Researcher: The starting design is a 79-residue minibinder against a Parabacteroides RelE/ParE family toxin, from a type II toxin-antitoxin system.

Target: MDGQLSRKKVIGSPIYEESLERIFVEGIERFGIFQARKYLEHILNTVEKLENDYPYYPECRHLATKSRMYRNIILDSHLIIYRITEERIEVLDIVHSASSMRKIKQARNIHIE

Starting design: MSSKKAQFLRIVREYLKTNPPPGVSKEEFKEQKEAVDEILKKLKDESDVDKVVFELLAYLAEKGFVRLAIDLLKAYQKL

How does it sit?

Modeller: Its third helix places Asp50 and Leu57 at target Arg37, and Phe54 against target Ile33 and Phe34. On its fourth, Val66, Arg67 and Ile70 gather around target Glu21, while Leu73, Lys74 and Gln77 surround target Leu44. All structures and changes in binding here are predicted, not measured.

Researcher: What does changing binder Val66 to Arg do?

Modeller: Predicted affinity decreases sharply. Valine rests against target Glu21 and Val25, whereas arginine keeps only Val25. Despite the nearby acid, a compact side chain seems to fit better.

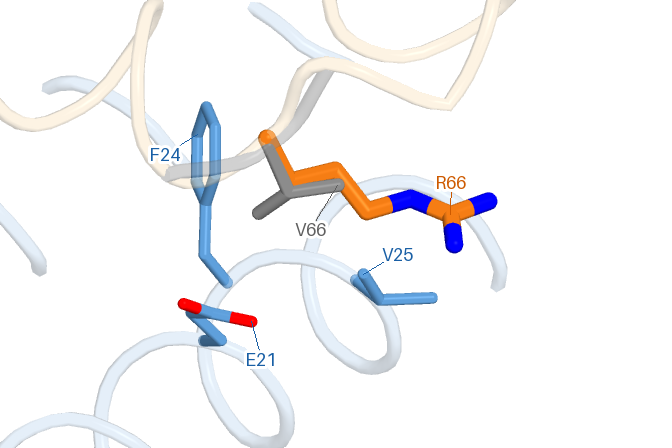
Val66 to Arg, with the old side chain gray, the new one orange, and target Glu21, Phe24 and Val25 blue. The close-ups each come from a single predicted structure, whose polar contacts are dashed; the text goes by what most predictions agree on, which may be fewer bonds.

Researcher: And Gln77 to Met?

Modeller: It outperforms the start in silico and becomes the working design. Methionine keeps target Glu41 and Leu44, trading a hydrogen bond to Asn45 for packing. A flexible, nonpolar chain probably suits the surface around Leu44.

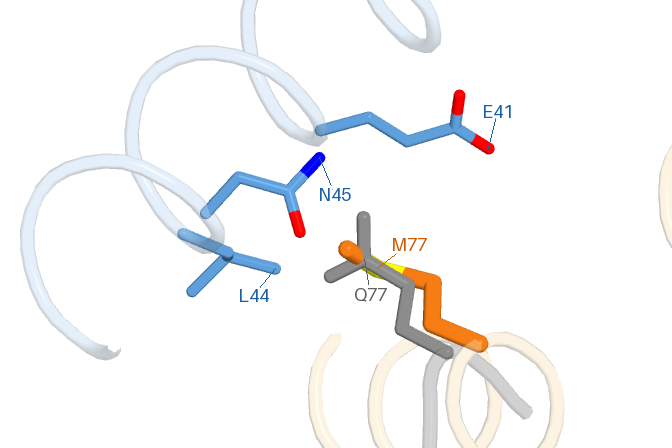
Gln77 to Met, with target Glu41, Leu44 and Asn45.

Researcher: Ala61 to Val, on the third helix?

Modeller: It scores level with the working design, so alanine stays. Valine meets target Phe24 and Ile28, which alanine only grazes, but the helix loses contacts with target Phe34 and Arg37, perhaps cancelling the gain.

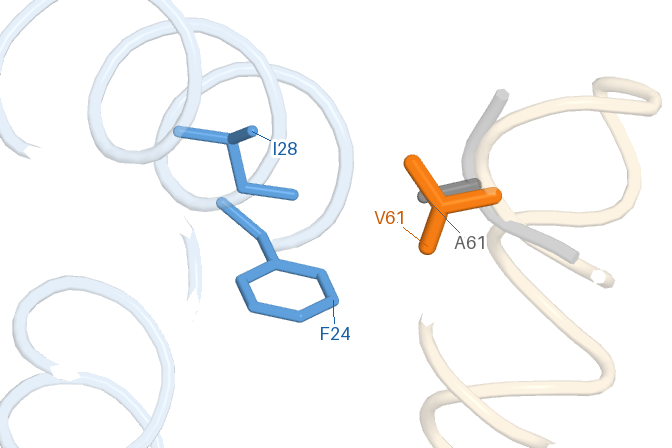
Ala61 to Val, beside target Phe24 and Ile28.

Researcher: What about Arg67 to Val?

Modeller: That scores far below the working design. Valine still touches target Glu21 but cannot form arginine's salt bridge, suggesting that the charge pairing matters.

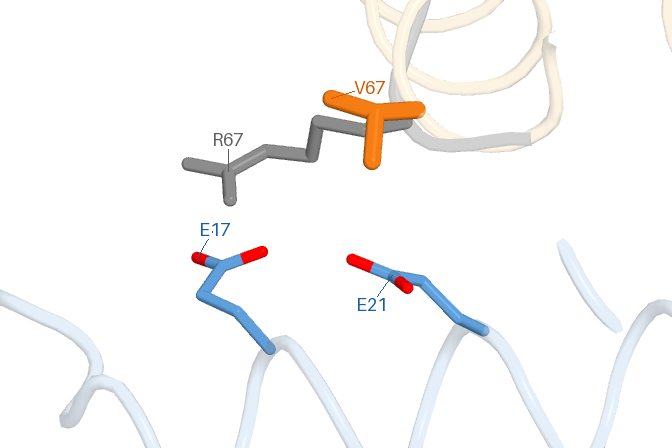
Arg67 to Val, with target Glu17 and Glu21.

Researcher: And Arg67 to Gln?

Modeller: It underperforms badly in silico, and the binder cannot be placed reliably. Glutamine is polar but neutral, which again points to a need for positive charge opposite target Glu21.

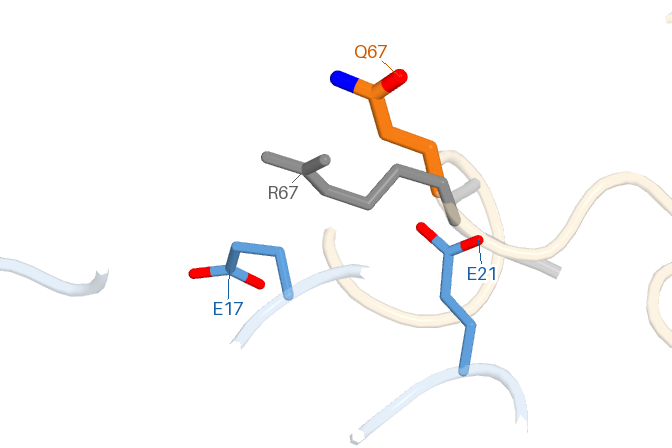
Arg67 to Gln, laid onto the earlier pose, with target Glu17 and Glu21.

Researcher: How does Leu73 to Ile fare?

Modeller: Predicted affinity decreases. Isoleucine keeps target Leu40 and Glu41 and gains Phe24, but loses Arg37 and Leu44. The salt bridge that binder Asp50 makes to target Arg37 in the working design also goes. Branching nearer the backbone may shift the packing.

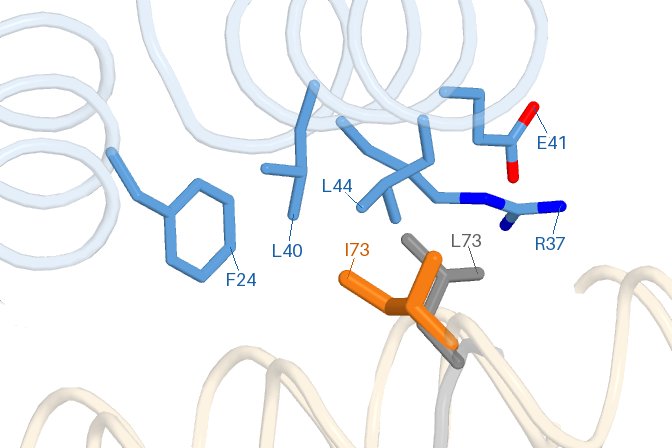
Leu73 to Ile, among target Phe24, Arg37, Leu40, Glu41 and Leu44.

Researcher: Asp50 to Phe?

Modeller: The variant scores far below the working design, with no dependable bound structure. A phenyl ring cannot replace the salt bridge to target Arg37, a likely cause.

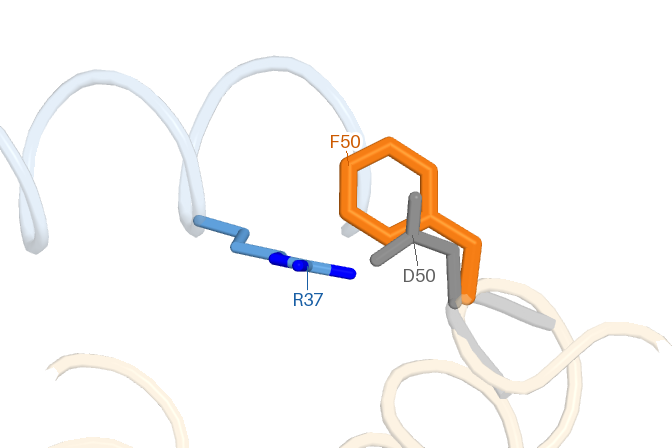
Asp50 to Phe, laid onto the earlier pose, with target Arg37.

Researcher: What happens with Ile70 to Lys?

Modeller: Predicted affinity decreases steeply, and the binder's placement becomes uncertain. Isoleucine nestles against target Leu20, Glu21 and Phe24, a largely nonpolar patch where burying a charge is probably costly.

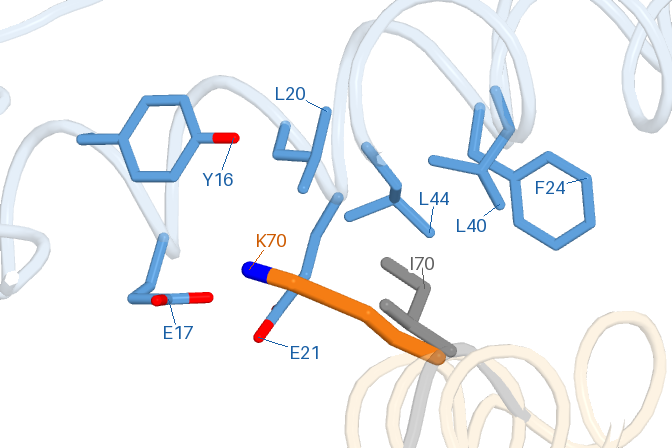
Ile70 to Lys, laid onto the earlier pose, with target residues including Leu20, Glu21 and Phe24.

Researcher: Ile70 to Thr?

Modeller: It underperforms heavily in silico, without a trustworthy pose. Threonine branches like isoleucine but is smaller and polar, so it presumably covers target Leu20 and Phe24 poorly.

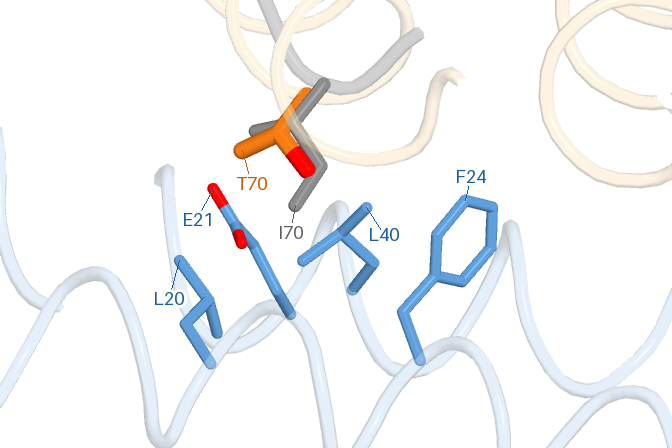
Ile70 to Thr, with target Leu20, Glu21, Phe24 and Leu40.

Researcher: And Ile70 to Tyr?

Modeller: This too scores far below the working design, its docking unresolved. The ring may be too bulky. Together, these substitutions suggest that both size and nonpolar character matter here.

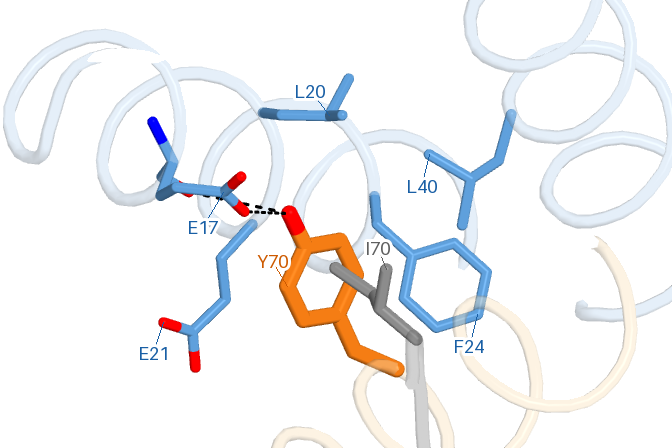
Ile70 to Tyr, with target Glu17, Leu20, Glu21, Phe24 and Leu40.

Researcher: What of Leu73 to Arg?

Modeller: Predicted affinity decreases greatly, and no reliable arrangement emerges. Leucine lies among target Arg37, Leu40, Glu41 and Leu44. Arginine would bring charge beside two leucines and another arginine, probably a poor match.

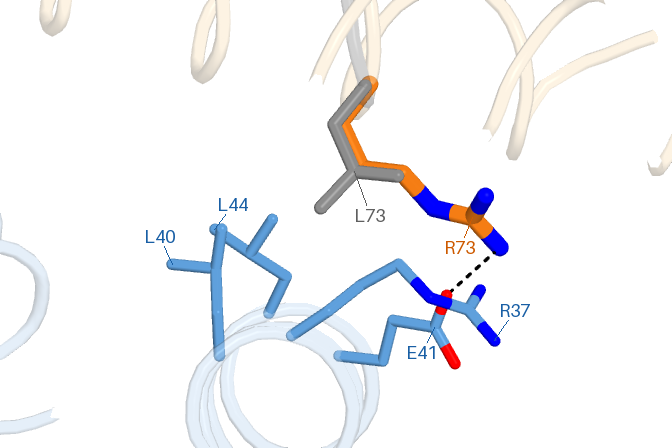
Leu73 to Arg, with target Arg37, Leu40, Glu41 and Leu44.

Researcher: Asp50 to Glu?

Modeller: Predicted affinity increases, and Glu50 joins Met77 in the working design. Both acids form a salt bridge with target Arg37, so the contacts alone don't explain the gain. Glutamate's extra reach may ease the pairing.

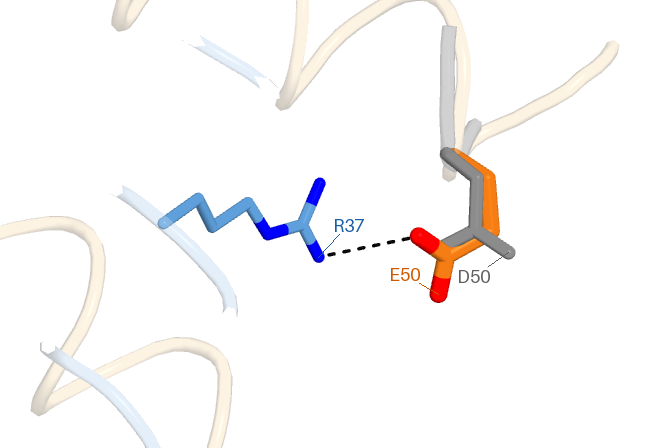
Asp50 to Glu, beside target Arg37.

Researcher: How about Tyr76 to Pro?

Modeller: It underperforms severely in silico. Tyrosine only brushes target Arg37, and proline makes no lasting contact, although binder Met77 picks up target Asn45. Proline lacks the backbone hydrogen needed for helical bonding, so it probably disturbs the fourth helix.

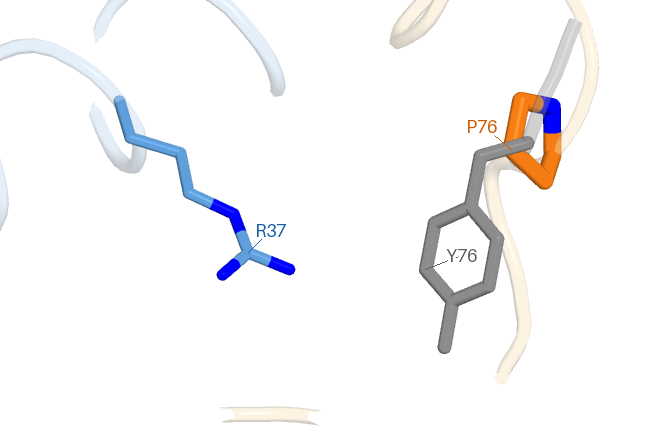
Tyr76 to Pro, with target Arg37.

Researcher: Leu57 to Thr?

Modeller: That scores below the working design. Leucine leans on target Arg37, while the shorter threonine has no stable partner. New contacts from binder Ala58 to target Ile33 and binder Arg67 to target Glu17 apparently don't compensate.

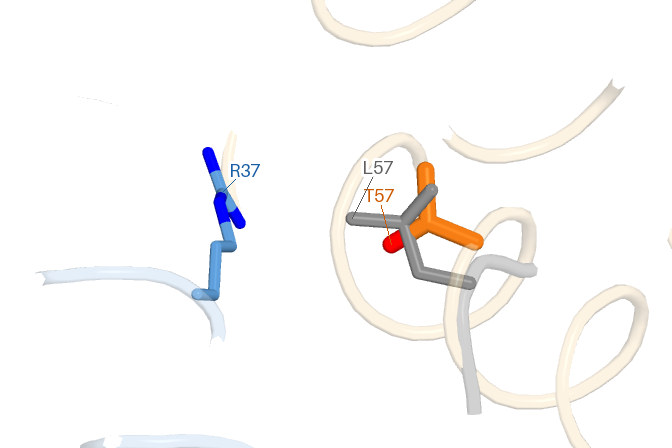
Leu57 to Thr, with target Arg37.

Researcher: What does Phe54 to Gln do?

Modeller: It scores above the working design and is carried forward. Glutamine retains target Ile33 and Phe34. Binder Glu50 adds a backbone hydrogen bond to target Arg37, which gains binder Val53 as a neighbour while losing Leu73. Binder Ala58 also meets target Ile33. Removing the ring may let the third helix settle closer.

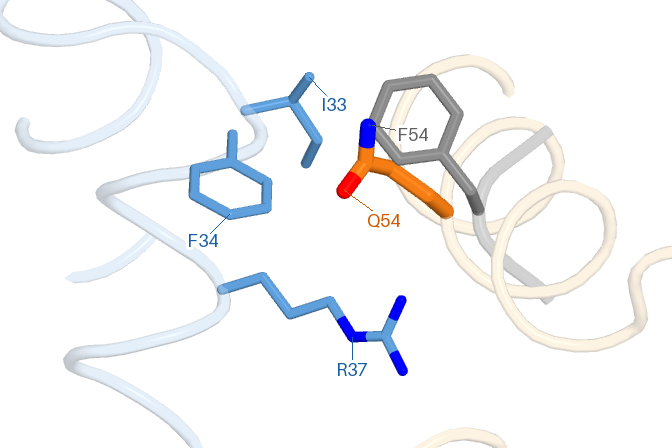
Phe54 to Gln, with target Ile33, Phe34 and Arg37.

Researcher: Val36 to Ser, on the second helix?

Modeller: Predicted affinity is essentially unchanged, and valine stays. Neither residue holds a contact with the target, which probably explains the indifference.

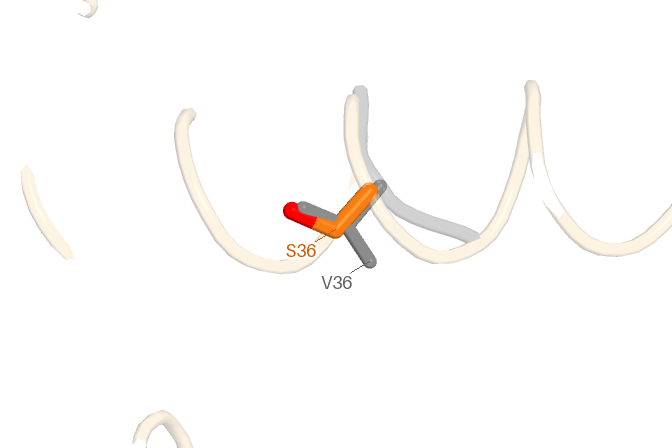
Val36 to Ser, with no target residue near enough to draw.

Researcher: And Met77 to Tyr?

Modeller: Predicted affinity decreases markedly. Methionine's packing against target Glu41 and Leu44 disappears, although binder Lys74 gains a salt bridge to target Glu17. The rigid ring seemingly cannot follow the surface as methionine does.

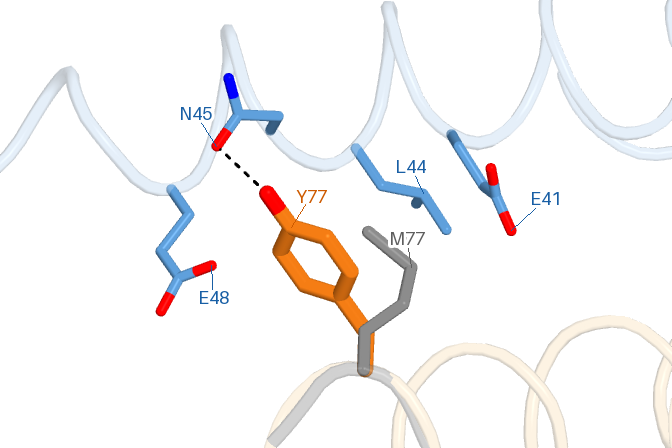
Met77 to Tyr, with target Glu41, Leu44, Asn45 and Glu48.

Researcher: Lys78 to Ala?

Modeller: It performs about the same in silico and isn't kept. Lysine only skims target Glu48, so alanine's lack of contact appears to cost little.

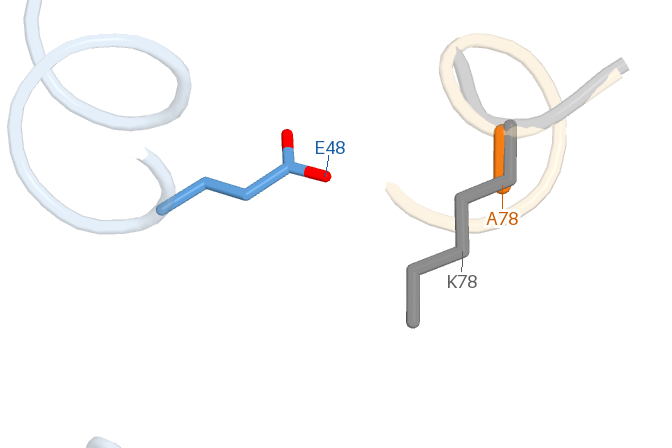
Lys78 to Ala, with target Glu48.

Researcher: What about Lys74 to Gln?

Modeller: It scores on a par with the working design, so lysine remains. Both lie against target Leu44, suggesting that the charge is dispensable here.

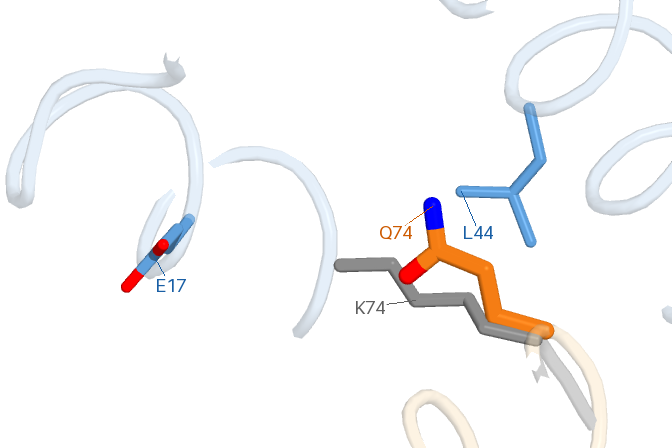
Lys74 to Gln, with target Glu17 and Leu44.

Researcher: Which design comes out best overall?

Modeller: The one combining Gln77 to Met, Asp50 to Glu and Phe54 to Gln. It scores far above the start, with a confidently predicted interface.

Final design: MSSKKAQFLRIVREYLKTNPPPGVSKEEFKEQKEAVDEILKKLKDESDVEKVVQELLAYLAEKGFVRLAIDLLKAYMKL

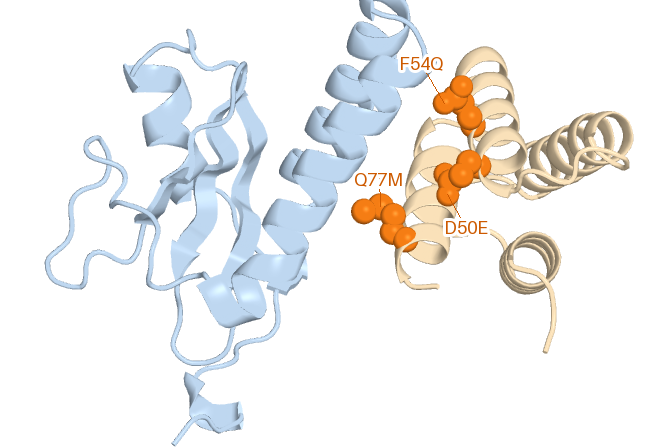
The final complex, with the target pale blue, the binder pale orange and side chains that differ from the start as orange spheres.

Researcher: So what does this target want from a binder?

Modeller: The predictions favor a nonpolar centre flanked by salt bridges. On the binder's fourth helix, that means compact Val66 at target Val25, Ile70 at target Leu20, Leu73 at target Leu40 and flexible Met77 at target Leu44, with positive Arg67 facing target Glu21. On the third helix, they favor an acid at position 50, preferably glutamate, and leucine at 57, both meeting target Arg37. At 54, glutamine is preferred to phenylalanine against target Ile33 and Phe34.

Binder positions 36, 61, 74 and 78 tolerate the edits tried. The predictions argue against removing either salt bridge, putting charge at 66, 70 or 73, using threonine at 57 or 70 or tyrosine at 70 or 77, moving the branch at 73, and placing proline within the fourth helix.